# Fitting a minibinder to a mixed patch of helix, strand and loop

A protein surface that mixes greasy side chains, charges and exposed backbone poses an awkward chemical problem. Covering the nonpolar parts releases water favorably, but any polar group buried along the way needs a new partner. The site here, on a putative pterin-4-alpha-carbinolamine dehydratase from Aeromonas salmonicida, presented that mixture to a 94-residue helical minibinder.

Target sequence: MSELASQQCEACRADAPKVSEQELSELMHLIPDWQPLVVKGELQLRREFTFRNFKEALAFTNRLGELAEAEFHHPAILTEWGKVTVSWWTHKIGGLHRNDFIMAARTDQLLSDPLHK

Starting binder: NNNGRLTKKQARRLSTEYQIFVAIVLKRAREKGLEKEFEKIVERAEEEAARNPGKKKKAWEIMLELMEESKELGLLDKELEERWMKILNDIFSQ

Predicted complex (target, then binder):
Amino acid sequence: MSELASQQCEACRADAPKVSEQELSELMHLIPDWQPLVVKGELQLRREFTFRNFKEALAFTNRLGELAEAEFHHPAILTEWGKVTVSWWTHKIGGLHRNDFIMAARTDQLLSDPLHK
Amino acid sequence: NNNGRLTKKQARRLSTEYQIFVAIVLKRAREKGLEKEFEKIVERAEEEAARNPGKKKKAWEIMLELMEESKELGLLDKELEERWMKILNDIFSQ
């Protein structure tokens, strides 16, 4: 949980290995609110976040976007009234890298760690 | 105690483990040139699940059939088969 989110993302080259079958099971237990999903034959991590309205959903979206830019690793984000759907995967390897799990955990932390005022 | 239905926790856990299992076997199917055959197996499993939403006994049967059909294609080694059965037994015993 917090330890996964505190790990540093590694540069991921196109020849980087995908997480192993055993790693996949173990890592999913660390981010239990996320669902793996096969999309066009490639595994992604997906979670839906709910909010009171579009304003709050958009604010979360922007915070997530800033996180993604800081790490230069980007998710798919679908923002709707009261809901944001986030999908993480590493396109260049066609699946999941450990970085995707790190970013999923950091995405979760956005809910409980609001920006400074 | 849940009128023969999966609890929300069981259903979520099963969905997660199902997607992991499918991802693993799909990779093996691609390596062996059996992707189309395996996709048909997955499609049937998902269609049957959709016709029987939340039904515990049916979900169990679907997951066992998925495993057996994958095994018939040569896509499961002993380790994966044992791991899948252990996961299923754990989920359905909760």
């Amino acid at each position: 949980m917090s330890e996964l989110a505190s790990q540093q993302c590694e540069a991921c080259r196109a020849d980087a290995p995908k997480v192993s079958e055993q790693e996949l099971s173990e890592l999913m237990h660390l981010i239990p609110d996320w669902q793996p999903l096969v999309v066009k034959g490639e595994l992604q991590l997906r979670r839906e976040f709910t909010f009171r309205n579009f304003k709050e959903a958009l604010a979360f979206t922007n915070r997530l976007g800033e996180l993604a830019e800081a790490e230069f690793h980007h998710p798919a984000i679908l923002t709707e009234w009261g809901k944001v759907t986030v999908s993480w995967w590493t396109h260049k390897i066609g699946g999941l890298h450990r970085n995707d799990f790190i970013m999923a955990a950091r995405t979760d932390q956005l809910l409980s760690d609001p920006l400074h005022k | 105690n849940n009128n023969g239905r999966l609890t929300k926790k069981q259903a979520r856990r099963l969905s997660t483990e199902y997607q992991i299992f499918v991802a693993i076997v799909l990779k093996r199917a691609r390596e062996k040139g059996l992707e189309k055959e395996f996709e048909k197996i997955v499609e049937r499993a998902e269609e049957e699940a959709a016709r029987n939403p939340g039904k515990k006994k049916k979900a169990w049967e679907i997951m066992l059939e998925l495993m057996e059909e994958s095994k018939e294609l040569g896509l499961l080694d002993k380790e994966l088969e044992e791991r899948w059965m252990k996961i299923l037994n754990d989920i359905f015993s909760q």

A script chose the edits and made each candidate from the best design so far, called the reference. The structures and binding effects described here, however plausible, were computed rather than measured. The first reference was the starting binder, which could not be placed on the target with confidence.

## Thr16Ile and Ile24Lys

The binder with Thr16Ile and Ile24Lys, both in its first helix, was predicted to bind more avidly than the reference. A defined pose emerged, with Ile16 against the target's Met28 and Pro36, and Lys24 in a salt bridge with the target's Glu21. Both pairings made chemical sense, though this candidate alone could not divide the credit. It became the reference.

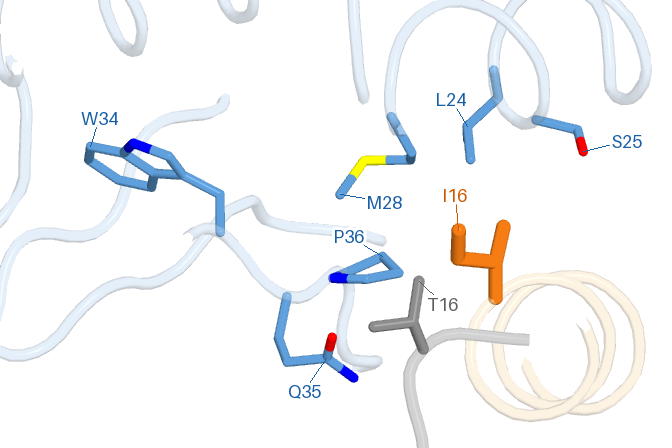
Thr16Ile, with the old side chain in gray, the new one in orange, and target residues including Met28 and Pro36 in blue. Dashes in these pictures mark polar contacts in a single prediction; only those that persist from model to model count as bonds in the text.

## Lys24Ile

By the model's reckoning, the Lys24Ile variant was a weaker binder than the reference. Isoleucine could not replace the salt bridge to the target's Glu21, and the pose became uncertain. A purely nonpolar side chain probably made a poor neighbor for that acid, and Lys24 stayed.

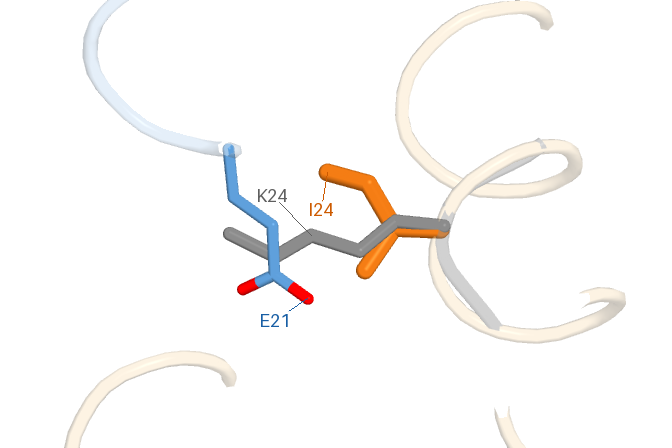
Lys24Ile beside target Glu21, with the old binder laid onto the new pose.

## Lys24Ile and Lys36Glu

Against the reference, the variant with Lys24Ile and Lys36Glu lost on predicted affinity. Lys36, in the binder's second helix, had made no lasting target contact, while Lys24 had paired with the target's Glu21. As with Lys24Ile alone, no reliable pose appeared, and neither edit was kept.

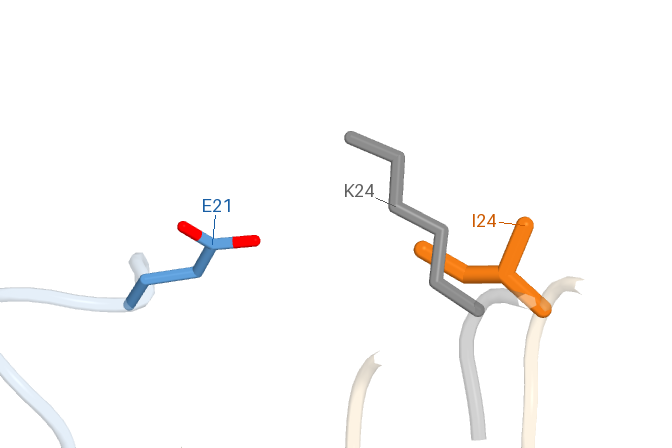
Lys24Ile shown with target Glu21.

## Ile16Thr

The Ile16Thr variant was expected to show far weaker binding than the reference. Threonine put a hydroxyl where isoleucine had met the target's nonpolar Met28 and Pro36, and the binder no longer settled into place. Burying that hydroxyl without a partner may have been costly. The reference kept Ile16.

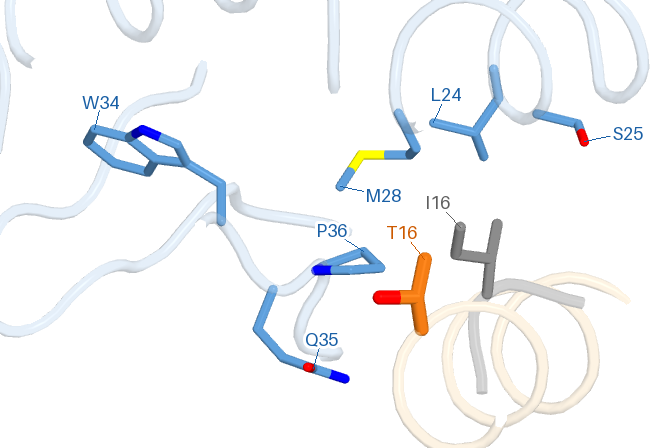
Ile16Thr near target Leu24, Met28 and Pro36.

## Glu17Ala and Arg83Glu

The binder with Glu17Ala and Arg83Glu was predicted to bind far less avidly than the reference. Glu17 had hydrogen-bonded to the target's Ser25, and Arg83, in the fourth helix, had formed a salt bridge with the target's Glu21. No dependable pose remained. The lost bond, the charge reversal near an acid, or both could have been responsible, and the pair was dropped.

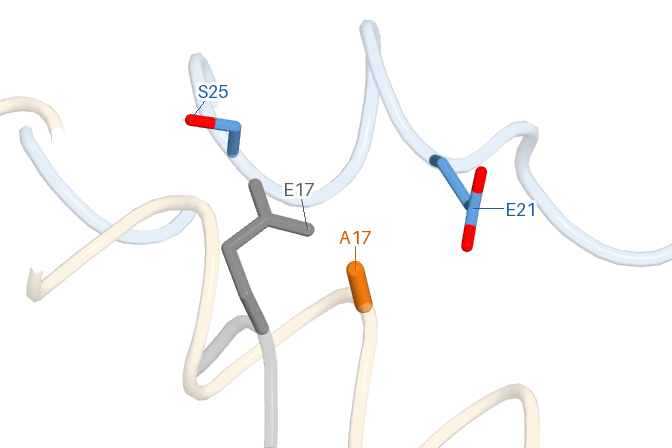
Glu17Ala with target Glu21 and Ser25.

## Ile20Trp

The model rated the Ile20Trp variant a much weaker binder than the reference. Ile20, in the first helix, had nestled against the target's Glu21 and Leu24, whereas the tryptophan version found no clear placement. The large indole ring probably did not fit, and isoleucine stayed.

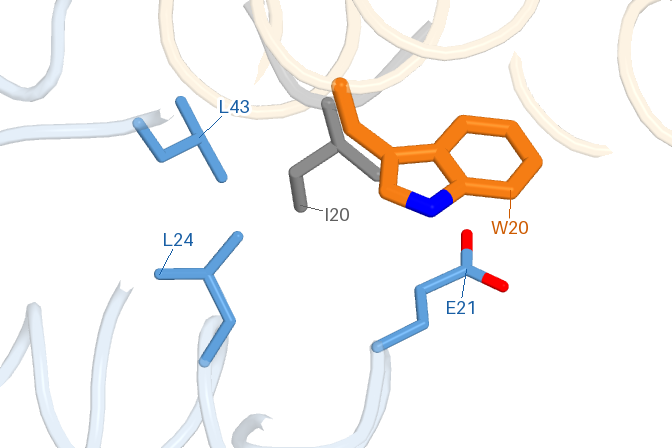
Ile20Trp among target Glu21, Leu24 and Leu43.

## Arg30Lys

Against the reference, the Arg30Lys variant tied on computed affinity. Both positively charged side chains only grazed the target's loop at Lys40 and Gly41. The binder's Ile20 and Arg83 gained packing against the target's Ser25 and Glu21, respectively, without evident benefit. The edit was not adopted.

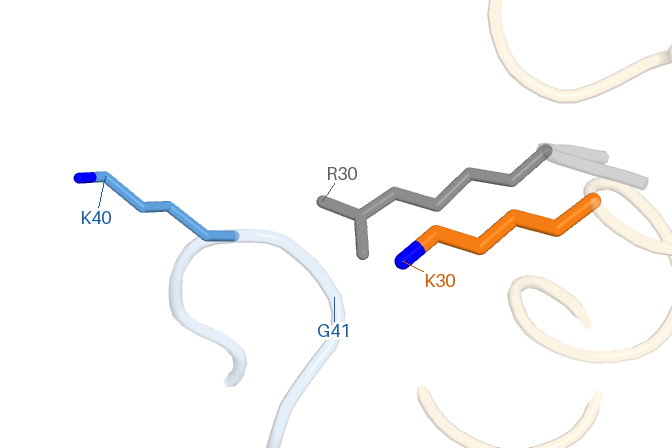
Arg30Lys beside target Lys40 and Gly41.

## Gln19Val

The Gln19Val variant was expected to show slightly stronger binding than the reference. Gln19 had lain against the target strand at Pro36 and Leu37 and hydrogen-bonded to the backbone of Val38. Valine gave up that bond but extended the packing to the target's Val38 and Leu43.

Elsewhere, binder Glu17 lost its bond to target Ser25, and binder Ala23 eased away from target Leu43. The broader nonpolar contact apparently just outweighed these losses, and this candidate became the reference.

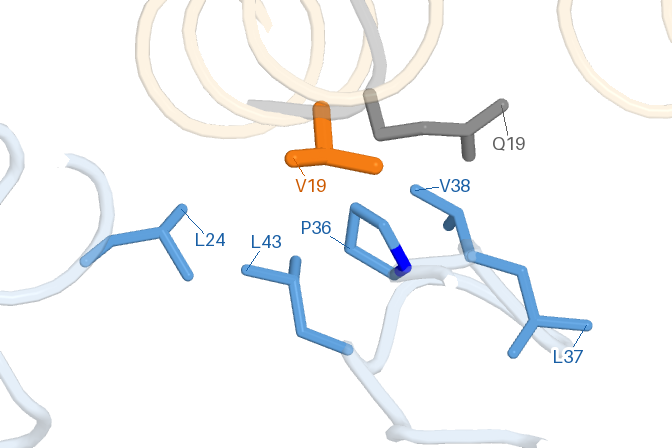
Gln19Val with target Pro36, Leu37, Val38 and Leu43.

## Ile16Ser and Val19Gln

The binder with Ile16Ser and Val19Gln was predicted to bind far less avidly than the reference. Both old side chains had touched the target's Pro36 and its neighbors, and without them the pose was unresolved. Because Gln19 had been only slightly behind valine, serine was the likelier cause, again bringing a hydroxyl to a nonpolar patch. Neither edit was kept.

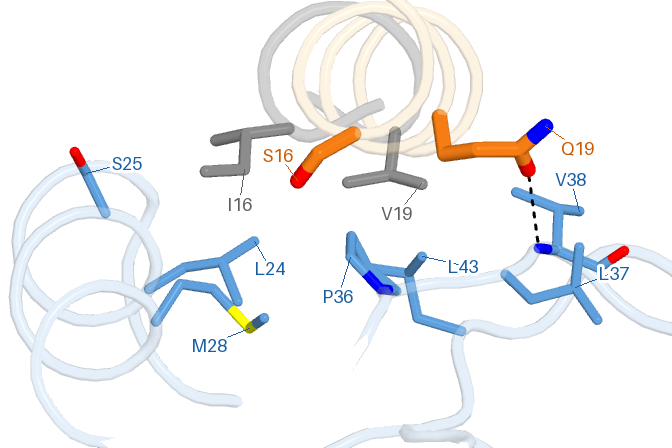
Ile16Ser and Val19Gln near target Met28, Pro36, Leu37 and Val38.

## Tyr18Phe

By the model's reckoning, the Tyr18Phe variant was about as good a binder as the reference. Neither ring at this first-helix position engaged the target consistently, so the hydroxyl seemed to matter little. Tyr18 remained.

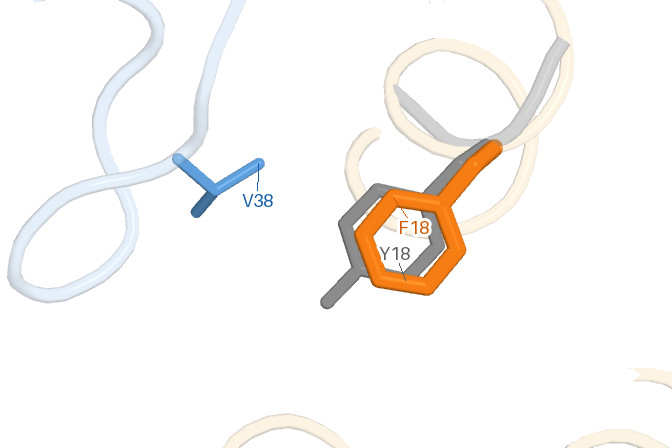
Tyr18Phe shown with target Val38.

## Val19Gln and Ala23Tyr

Against the reference, the variant with Val19Gln and Ala23Tyr won narrowly on predicted affinity. Gln19 traded some of valine's packing for its earlier hydrogen bond to the target's Val38 backbone. One helical turn along, Ala23 had only brushed the target's Leu43, but tyrosine rested against it and hydrogen-bonded to the target's Lys18.

Since glutamine had trailed valine when position 23 was alanine, the gain probably came from tyrosine's longer reach. Both edits entered the reference.

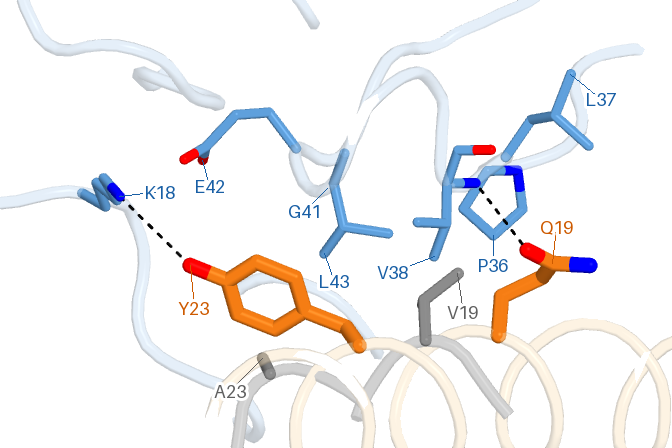
Val19Gln and Ala23Tyr with target Lys18, Pro36, Val38 and Leu43.

## Ile16Ala

The Ile16Ala variant was expected to show stronger binding than the reference. Alanine kept the contact with the target's Pro36 and let go of Met28. Meanwhile, the binder's Arg12 left the target's Pro32 and the backbones of Met28 and Trp34. It instead hydrogen-bonded to the backbone of target Asp33 and met Gln35 through packing and a backbone hydrogen bond.

A smaller side chain may have let the helix sit differently while remaining nonpolar, unlike serine or threonine. This candidate became the reference.

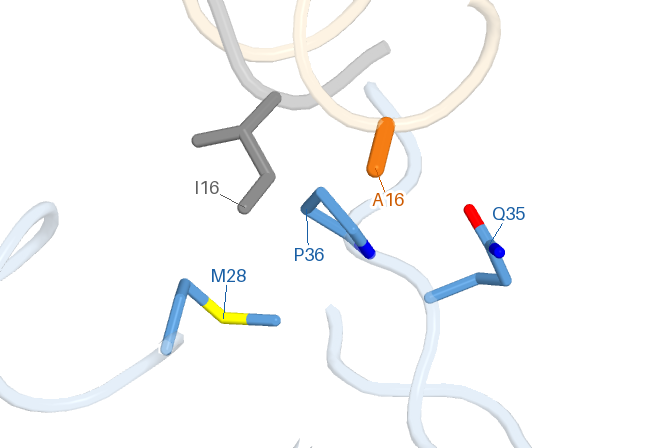
Ile16Ala beside target Met28, Gln35 and Pro36.

## Lys24Tyr and Arg30Asp

The binder with Lys24Tyr and Arg30Asp was predicted to bind about as avidly as the reference. Lys24 by now simply leaned on the target's Glu21; tyrosine did likewise and added a hydrogen bond to its backbone. Arg30 had come to contact the target's Gly41, bond to its backbone and form a salt bridge with Glu42, all of which aspartate forfeited.

Among other shifts, binder Arg83 gained a salt bridge to target Glu21, while binder Lys27 approached the like-charged target Lys18. Gains and losses may have cancelled, and the reference stood.

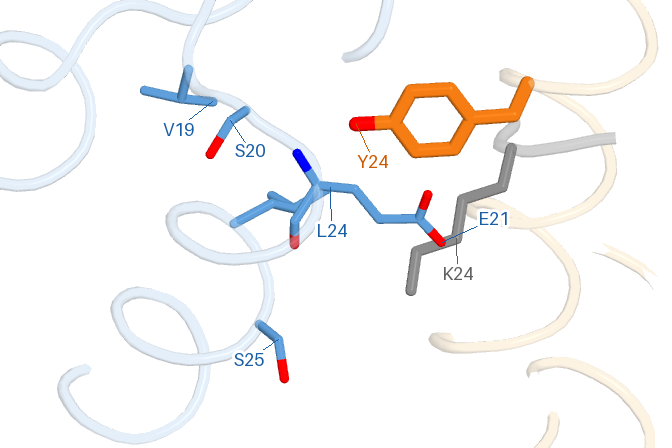
Lys24Tyr near target Ser20, Glu21 and Leu24.

## Ala49Gly and Lys55Leu

The model rated the variant with Ala49Gly and Lys55Leu a slightly weaker binder than the reference. These positions, in the second helix and a loop, had no persistent target contact before or after. Contacts shifted elsewhere, including binder Arg30 losing its hold on target Gly41, but offered no clear explanation. Both edits were discarded.

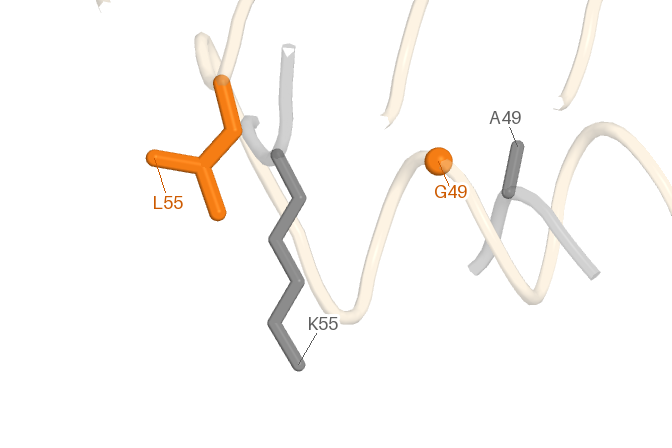
Ala49Gly and Lys55Leu, with no target residue close enough to be drawn.

## Gln19Leu

Against the reference, the Gln19Leu variant lost heavily on computed affinity. Leucine could not supply glutamine's hydrogen bond to the target's Val38 backbone, and no trustworthy pose was found. Valine had managed without that bond, however, so leucine's shape may have been the trouble, perhaps in combination with the binder's newer Ala16 and Tyr23. Gln19 stayed.

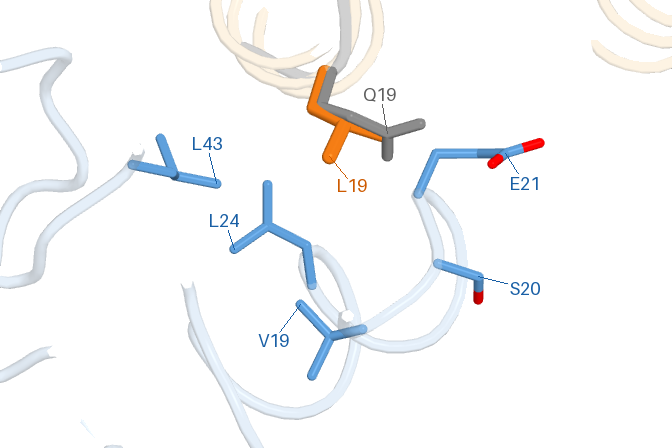
Gln19Leu with target Glu21, Leu24 and Leu43, the old binder laid onto the new pose.

## The resulting design

The best design overall was the Ile16Ala candidate, which differed from the start by Thr16Ala, Ala23Tyr and Ile24Lys. It was predicted to bind far better than the starting binder, although confidence in its interface was only moderate.

Final binder: NNNGRLTKKQARRLSAEYQIFVYKVLKRAREKGLEKEFEKIVERAEEEAARNPGKKKKAWEIMLELMEESKELGLLDKELEERWMKILNDIFSQ

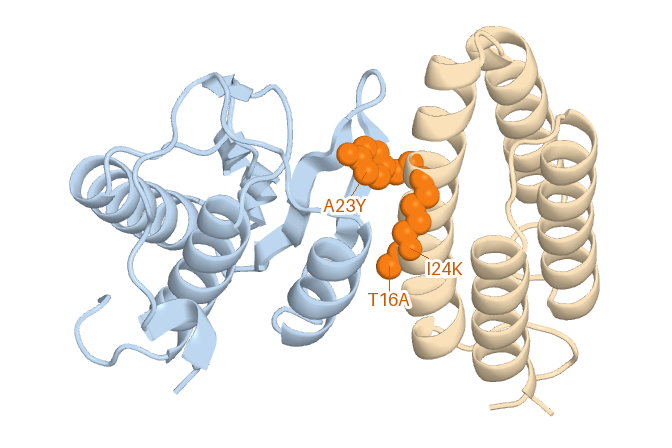
The final complex, with the target in pale blue, the binder in pale orange, and side chains that differ from the start as orange spheres.

## What this target wanted from a binder

The predictions favored an interface carried by the binder's first helix. At its center were a small nonpolar residue at position 16, facing target Pro36, and isoleucine at 20, against target Leu24 and Pro36. Position 19 suited glutamine, bonded to the target's Val38 backbone, or valine in the earlier setting. Tyrosine at 23 covered target Glu42 and Leu43, though its bond to Lys18 did not persist.

Around that center, the favored design used long side chains. Arg12 engaged target Asp33 and Gln35, Leu26 touched target Gly41, and Arg30 reached target Gly41 and Glu42. Position 24, beside target Glu21, appeared to need a polar tip, from lysine or possibly tyrosine.

The predictions argued against threonine or serine at binder position 16, leucine at 19, tryptophan at 20 and isoleucine at 24, and against combining Glu17Ala with Arg83Glu.